Student: One arginine in the ribonuclease P protein component of Rhodothermus marinus meets both acidic and aromatic side chains of our minibinder.

The target is: MRLLYRVVPRSEVGADVPVQVGFSAGRQARRAVVRNRIRRLLRETYRLHQHPLVELFRNRPDTLTLMILYRADPAVARECIRRDLPEALRRLTEQLKNTLLEG

The starting binder is: SSLFKRFRRAFEPPIRQDRVIDADGRVYPAREEDFDDAVIFEGVFFPDAILAGLGEDERREFRRLLREFFEEFGDVEIENQ

The predicted pose of the binder on its target:
């Protein structure tokens, strides 16, 4: 599972929002119903753990653009996403706090 | 043949400061093996930056091909928070 992100001025995304997040299932999920299930798992898990990240950007002049990708075996997607995404979001939040505080 | 391979040759995404966090929570710069994911990221969030050097007909065609790609390989769903 991977997170790609970039912090940009809000004018570049065309929306005055703290975060834009995208959810992507990988090509290993060849069937559309499986891809939809994986995207739903990503979205639901993200929404349960989003608040520290969203609060970090709420009053800033920029937006976090974030893409969350699951590229591994679809058969273990639920377990892997529910285990790993919350920790990845926590670590991303801590990394961004350090960067945005300028040291 | 992948549509990403065709688009990769047609434009170069400006991904210099993108970071990748893997399952272990390690943060690192995007690598060459992340290129397809980086192209998806740029196409999803910054399509106008990619299209800036293209004429109106080319922009329309690129947007159409990108939409077809998402339908073929699995959509990226975007939410504003």
């Amino acid at each position: 599972m991977r997170l790609l992100y970039r912090v940009v001025p809000r004018s570049e995304v065309g929306a005055d929002v703290p975060v834009q997040v995208g959810f992507s299932a990988g090509r290993q999920a060849r069937r559309a119903v499986v891809r939809n299930r994986i995207r739903r798992l990503l979205r639901e898990t993200y929404r349960l753990h989003q608040h520290p990240l969203v609060e970090l950007f709420r009053n800033r002049p920029d937006t976090l653009t974030l893409m969350i990708l699951y590229r591994a075996d679809p058969a273990v997607a639920r377990e892997c996403i529910r285990r790993d995404l919350p920790e990845a979001l926590r670590r991303l939040t801590e990394q961004l706090k350090n960067t945005l505080l300028e040291g | 043949s992948s549509l990403f391979k065709r688009f990769r040759r047609a434009f170069e995404p400006p991904i210099r400061q993108d970071r990748v966090i893997d399952a272990d929570g390690r943060v690192y710069p995007a690598r060459e093996e992340d290129f397809d994911d980086a192209v998806i990221f740029e196409g999803v969030f910054f399509p106008d930056a990619i299209l800036a050097g293209l004429g109106e007909d080319e922009r329309r065609e690129f947007r159409r091909l990108l939409r077809e790609f998402f339908e073929e390989f699995g959509d990226v769903e975007i939410e504003n928070q």

What does the site look like?

Tutor: That arginine, target R6, lies on a sheet whose edges pair with binder strands and whose face meets a binder helix. All structures and outcomes here are computed, not measured.

Student: Round one mutates the binder from G to H at position 74 and N to Y at position 80. G74, in a loop, grazes target R35 and R39; N80, on a strand, touches target V17 and hydrogen-bonds to Q20.

Tutor: Predicted binding is weaker. The binder cannot be placed reliably, so contacts offer no explanation.

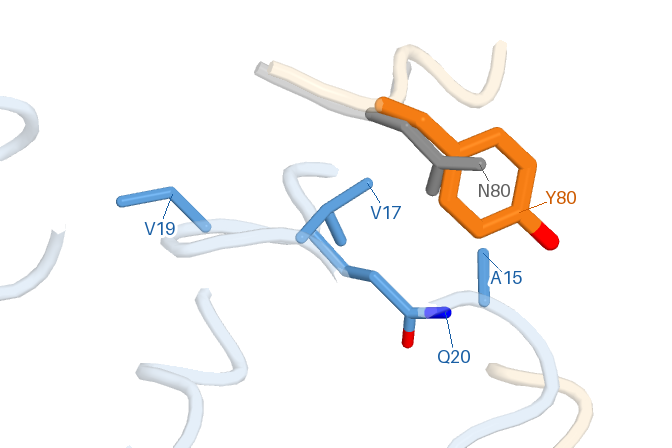
N to Y at position 80 near target V17 and Q20, with the old side chain gray, the new orange and target residues blue. In every panel, a dashed line is a polar contact in that particular model; the discussion ignores those that don't recur across predictions.

Student: What about P to A at position 14, I to V at position 50 and Q to N at position 81? Helical P14 grazes target R6, and I50 makes no lasting contact. Terminal Q81 meets target V19, Y46 and Q50.

Tutor: A large predicted gain makes this the parent. N81 keeps hydrogen bonds to target V19 and Q50, adds one to Y46 and touches V54. The shorter amide may fit better, though its contribution isn't isolated.

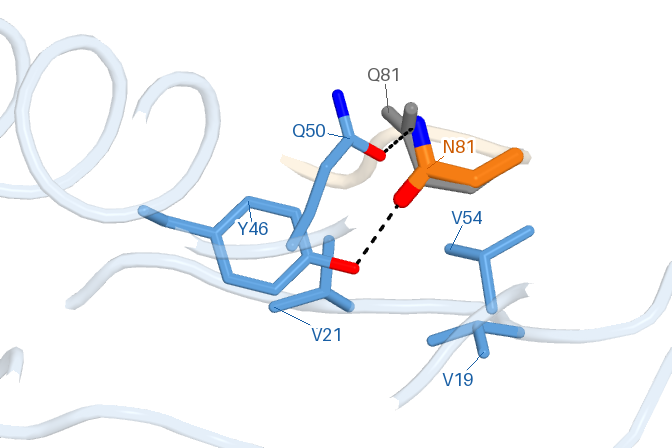
Q to N at position 81, with target V19, Y46, Q50 and V54.

Student: Next come R to E at position 19, F to V at position 45 and E to D at position 77. R19 pairs backbones with target Y5; helical F45 covers target Q20, V21, T65 and L66; strand residue E77 meets target F23, R39 and R43.

Tutor: Computed binding goes down sharply. E19 stays paired and D77 forms salt bridges with both target arginines, but V45 retains only target T65, suggesting that lost packing matters.

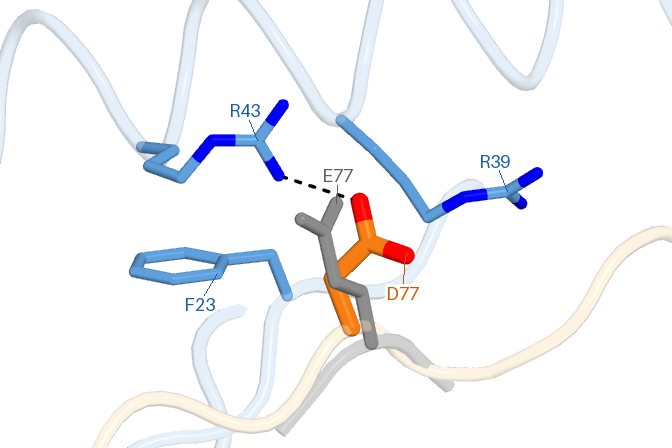
E to D at position 77, with target F23, R39 and R43.

Student: And R to Q at position 19 with Y to N at position 28? These strand residues contact target Y5 and R2, respectively.

Tutor: That comes out behind in the prediction. Q19 keeps its contacts, while the shorter N28 loses the hydrogen bond to target R2, a possible cause.

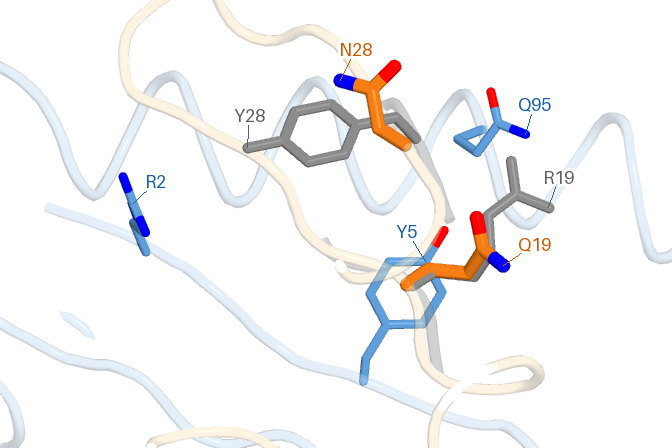
R to Q at position 19 and Y to N at position 28, with target R2 and Y5.

Student: How about E to Q at position 33, E to A at position 72 and F to Y at position 73, all in helices? E33 skims target R2, E72 skims target R27 and R35, and F73 rests on target G26 and R27.

Tutor: Predicted binding is essentially unchanged, so the parent stays. A72 gains a backbone hydrogen bond to target R27, which Y73 still touches. Binder A23 loses its bond to target M1, perhaps offsetting that.

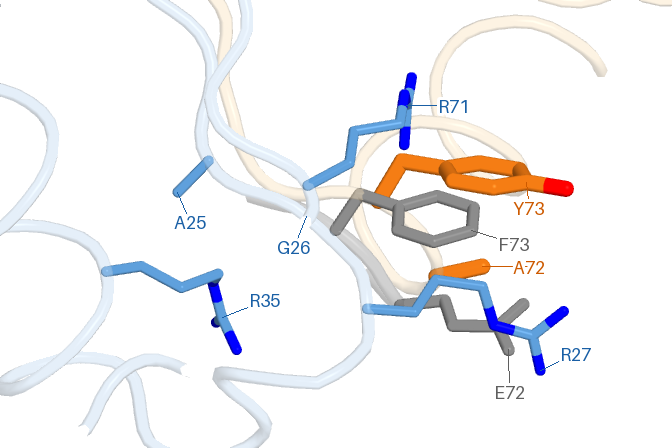
F to Y at position 73 and E to A at position 72, with target G26, R27 and R35.

Student: Consider F to R at position 45 and E to P at position 72. F45 lies on the target's sheet; E72 only brushes the target.

Tutor: The predicted loss is large. R45 hydrogen-bonds to target T65 but brings positive charge near R6, and P72 makes no stable contact. Repulsion, lost packing and proline in a helix could all contribute.

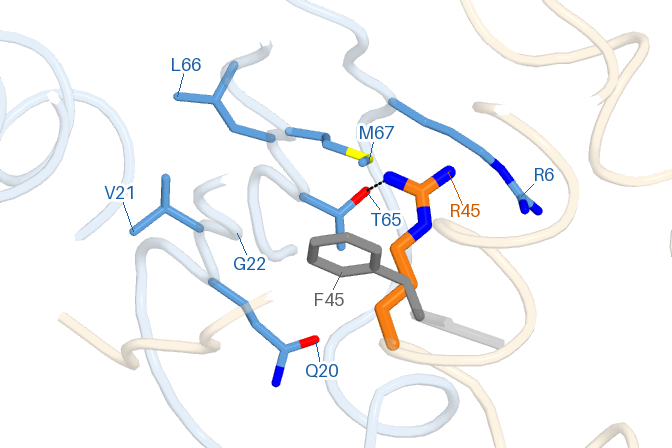
F to R at position 45, with target R6, Q20 and T65.

Student: Then V to S at position 20, D to S at position 34 and F to L at position 41? V20 touches target L4, D34 salt-bridges target R2, and helical F41 spans target L4 to R6 and T65 to M67.

Tutor: Predicted binding is much weaker. L41 reaches only target L4 and M67, S20 scarcely makes contact, and S34 trades the salt bridge for a hydrogen bond. Reduced hydrophobic burial probably contributes.

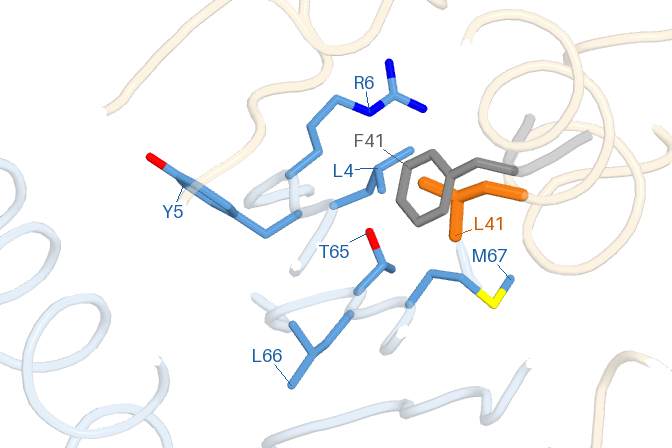
F to L at position 41, with target L4, R6, T65 and M67.

Student: What of R to M at position 19, A to Q at position 23 and E to M at position 33? R19 and A23 bond to the backbones of target Y5 and M1; E33 skims target R2.

Tutor: It comes out far behind in the prediction. Q23 and M33 add packing against target M1 and L4, but M19 loses its backbone bond and binder D34 its salt bridge, which may matter more.

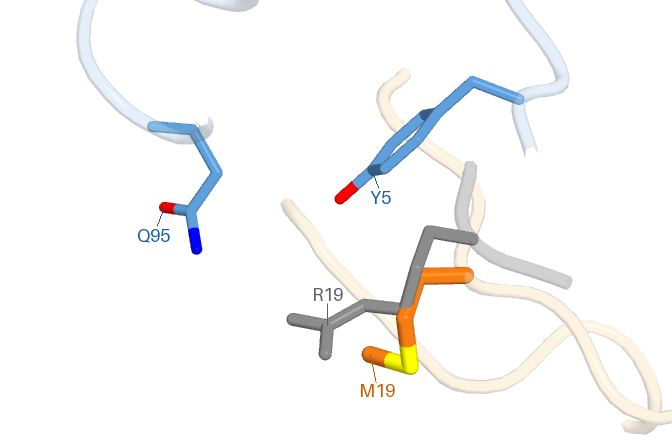
R to M at position 19, with target Y5 and Q95.

Student: And R to Y at position 19 with A to R at position 38? R19 lies against target Y5; helical A38 grazes target L4.

Tutor: Computed binding drops steeply. Both positions keep their contacts and binder Q17 leaves target R6, which hardly explains so much. Arginine may be unwelcome near this positively charged surface.

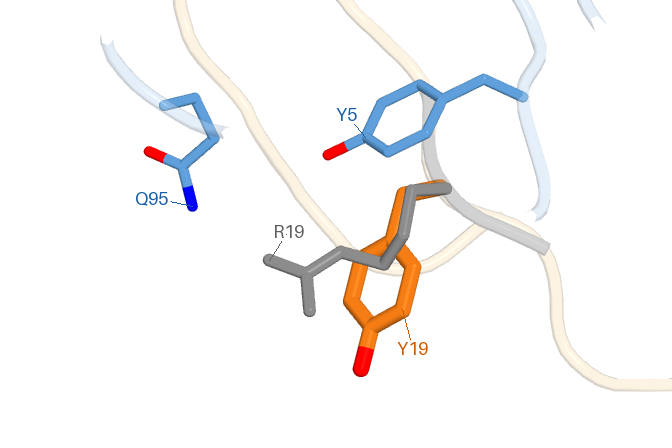
R to Y at position 19, with target Y5 and Q95.

Student: This round has G to D at position 25 and E to I at position 33. The originals just brush target R91 and R2, respectively.

Tutor: It is a large predicted loss, with no dependable pose to inspect. Losing glycine might strain the binder's backbone, but that is conjecture.

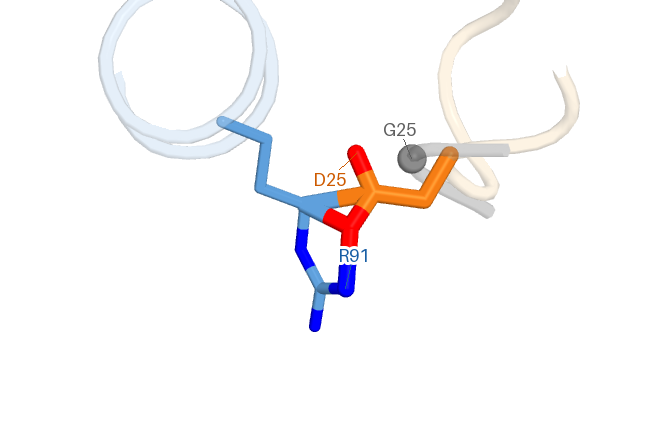
G to D at position 25, with target R91.

Student: What about I to L at position 21 and F to Y at position 73? Strand residue I21 touches target L3, R91 and L92; F73 touches target G26 and R27.

Tutor: Predicted binding is stronger, and this becomes the parent. L21 additionally reaches target A88, and Y73 makes a backbone hydrogen bond to target R35. Since Y73 appeared in a neutral round, leucine's fit seems the likelier cause, though unproven.

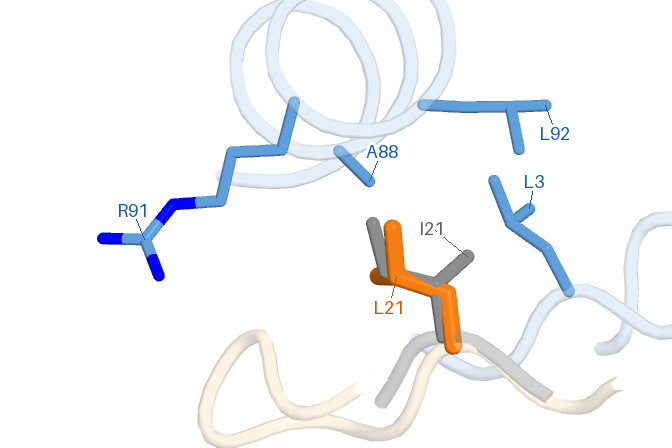
I to L at position 21, with target L3, A88, R91 and L92.

Student: Now L to A at position 21, E to T at position 42 and E to A at position 72? L21 fills that patch, E42 salt-bridges target R6, and E72 has a backbone bond to target R35.

Tutor: Computed binding goes down. A72 keeps its bond, but A21 touches only target L3 and T42 loses the salt bridge. Either loss could be responsible.

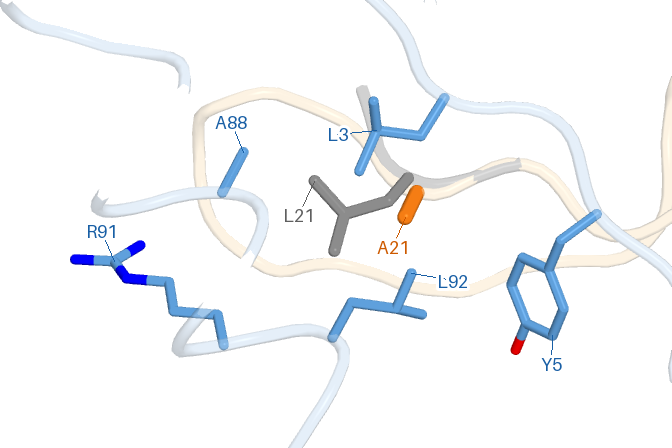
L to A at position 21, with target L3, A88, R91 and L92.

Student: Take D to S at position 34, F to N at position 45 and E to F at position 79. D34 and E79 salt-bridge target R2 and R47; F45 covers the sheet.

Tutor: Predicted binding is far weaker, and the pose is uncertain. Removing complementary charges and aromatic packing together is a plausible reason.

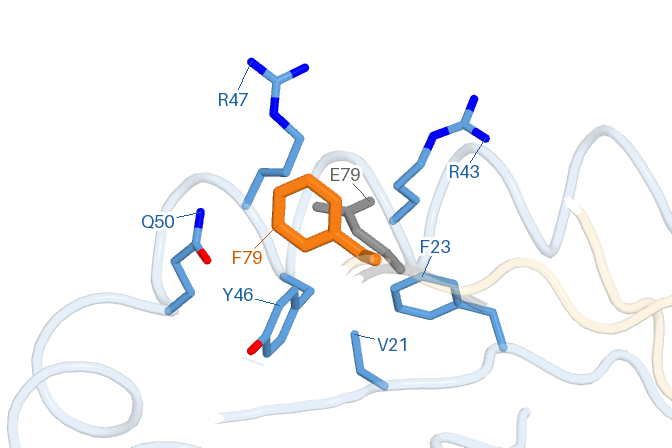
E to F at position 79, with target V21, R43 and R47.

Student: And Q to S at position 17 with F to H at position 46? Q17 skims target Y5 and R6; loop residue F46 rests on target R6, V8 and T65.

Tutor: That brings a large predicted loss. S17 still skims target R6, and H46 keeps its neighbors while hydrogen-bonding to target T65, so contacts don't explain it. Histidine may be too polar here.

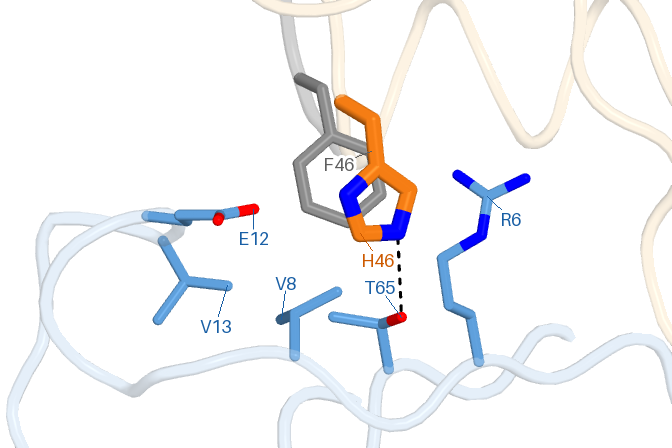
F to H at position 46, with target R6, V8 and T65.

Student: How about R to L at position 19, F to M at position 45 and V to F at position 76? R19 pairs with target Y5, F45 covers the sheet, and strand residue V76 touches target G22 and M67.

Tutor: It falls far behind in the prediction. L19 stays paired, but M45 loses target V21 and L66, and F76 shifts to target S24. Shape seems to matter beyond hydrophobicity.

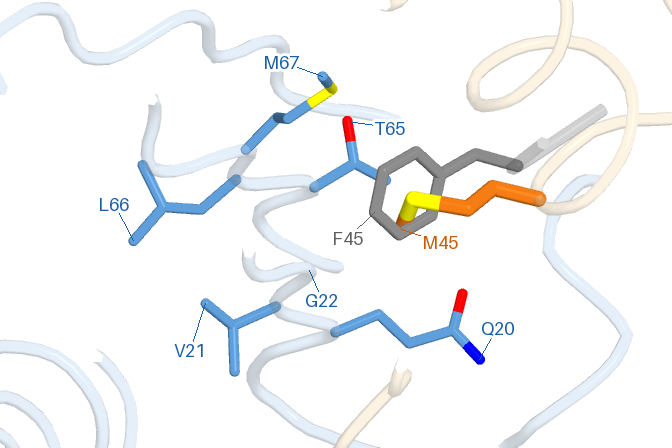
F to M at position 45, with target Q20, V21, T65 and L66.

Student: And V to I at position 27 with I to V at position 78? These strand residues touch target Q95 and Q20, respectively.

Tutor: Computed binding holds about level, and the parent stays. I27 adds target Y5 and R91 while V78 loses target Q20, so the packing changes may cancel.

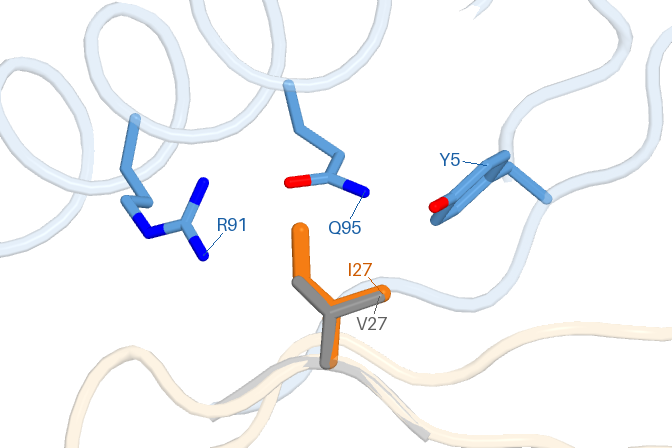
V to I at position 27, with target Y5, R91 and Q95.

Student: Which design leads overall?

Tutor: The one carrying A14, L21, V50, Y73 and N81, with predicted binding far stronger than at the start: SSLFKRFRRAFEPAIRQDRVLDADGRVYPAREEDFDDAVIFEGVFFPDAVLAGLGEDERREFRRLLREFFEEYGDVEIENN

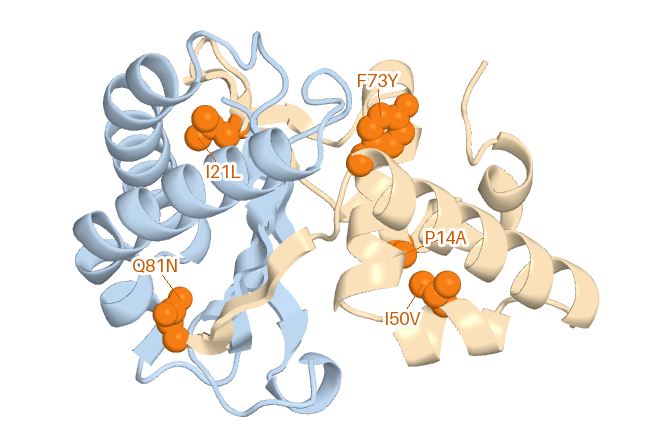
The final complex, target pale blue and binder pale orange, with side chains that differ from the start as orange spheres.

Student: What does this target want from a binder?

Tutor: The predictions favor backbone pairing along both sheet edges, through binder positions 19, 21, 23, 77, 79 and 81, with leucine at 21 and asparagine at 81. They favor binder F41, F45, F46 and a compact V76 on the sheet's face, and acids at 18, 34, 37, 42, 77 and 79 opposite target arginines.

They disfavor shrinking those rings or making them polar, adding arginine to the contacting helix, and replacing binder R19. Because mutations always come in groups here, each single-position preference remains an inference.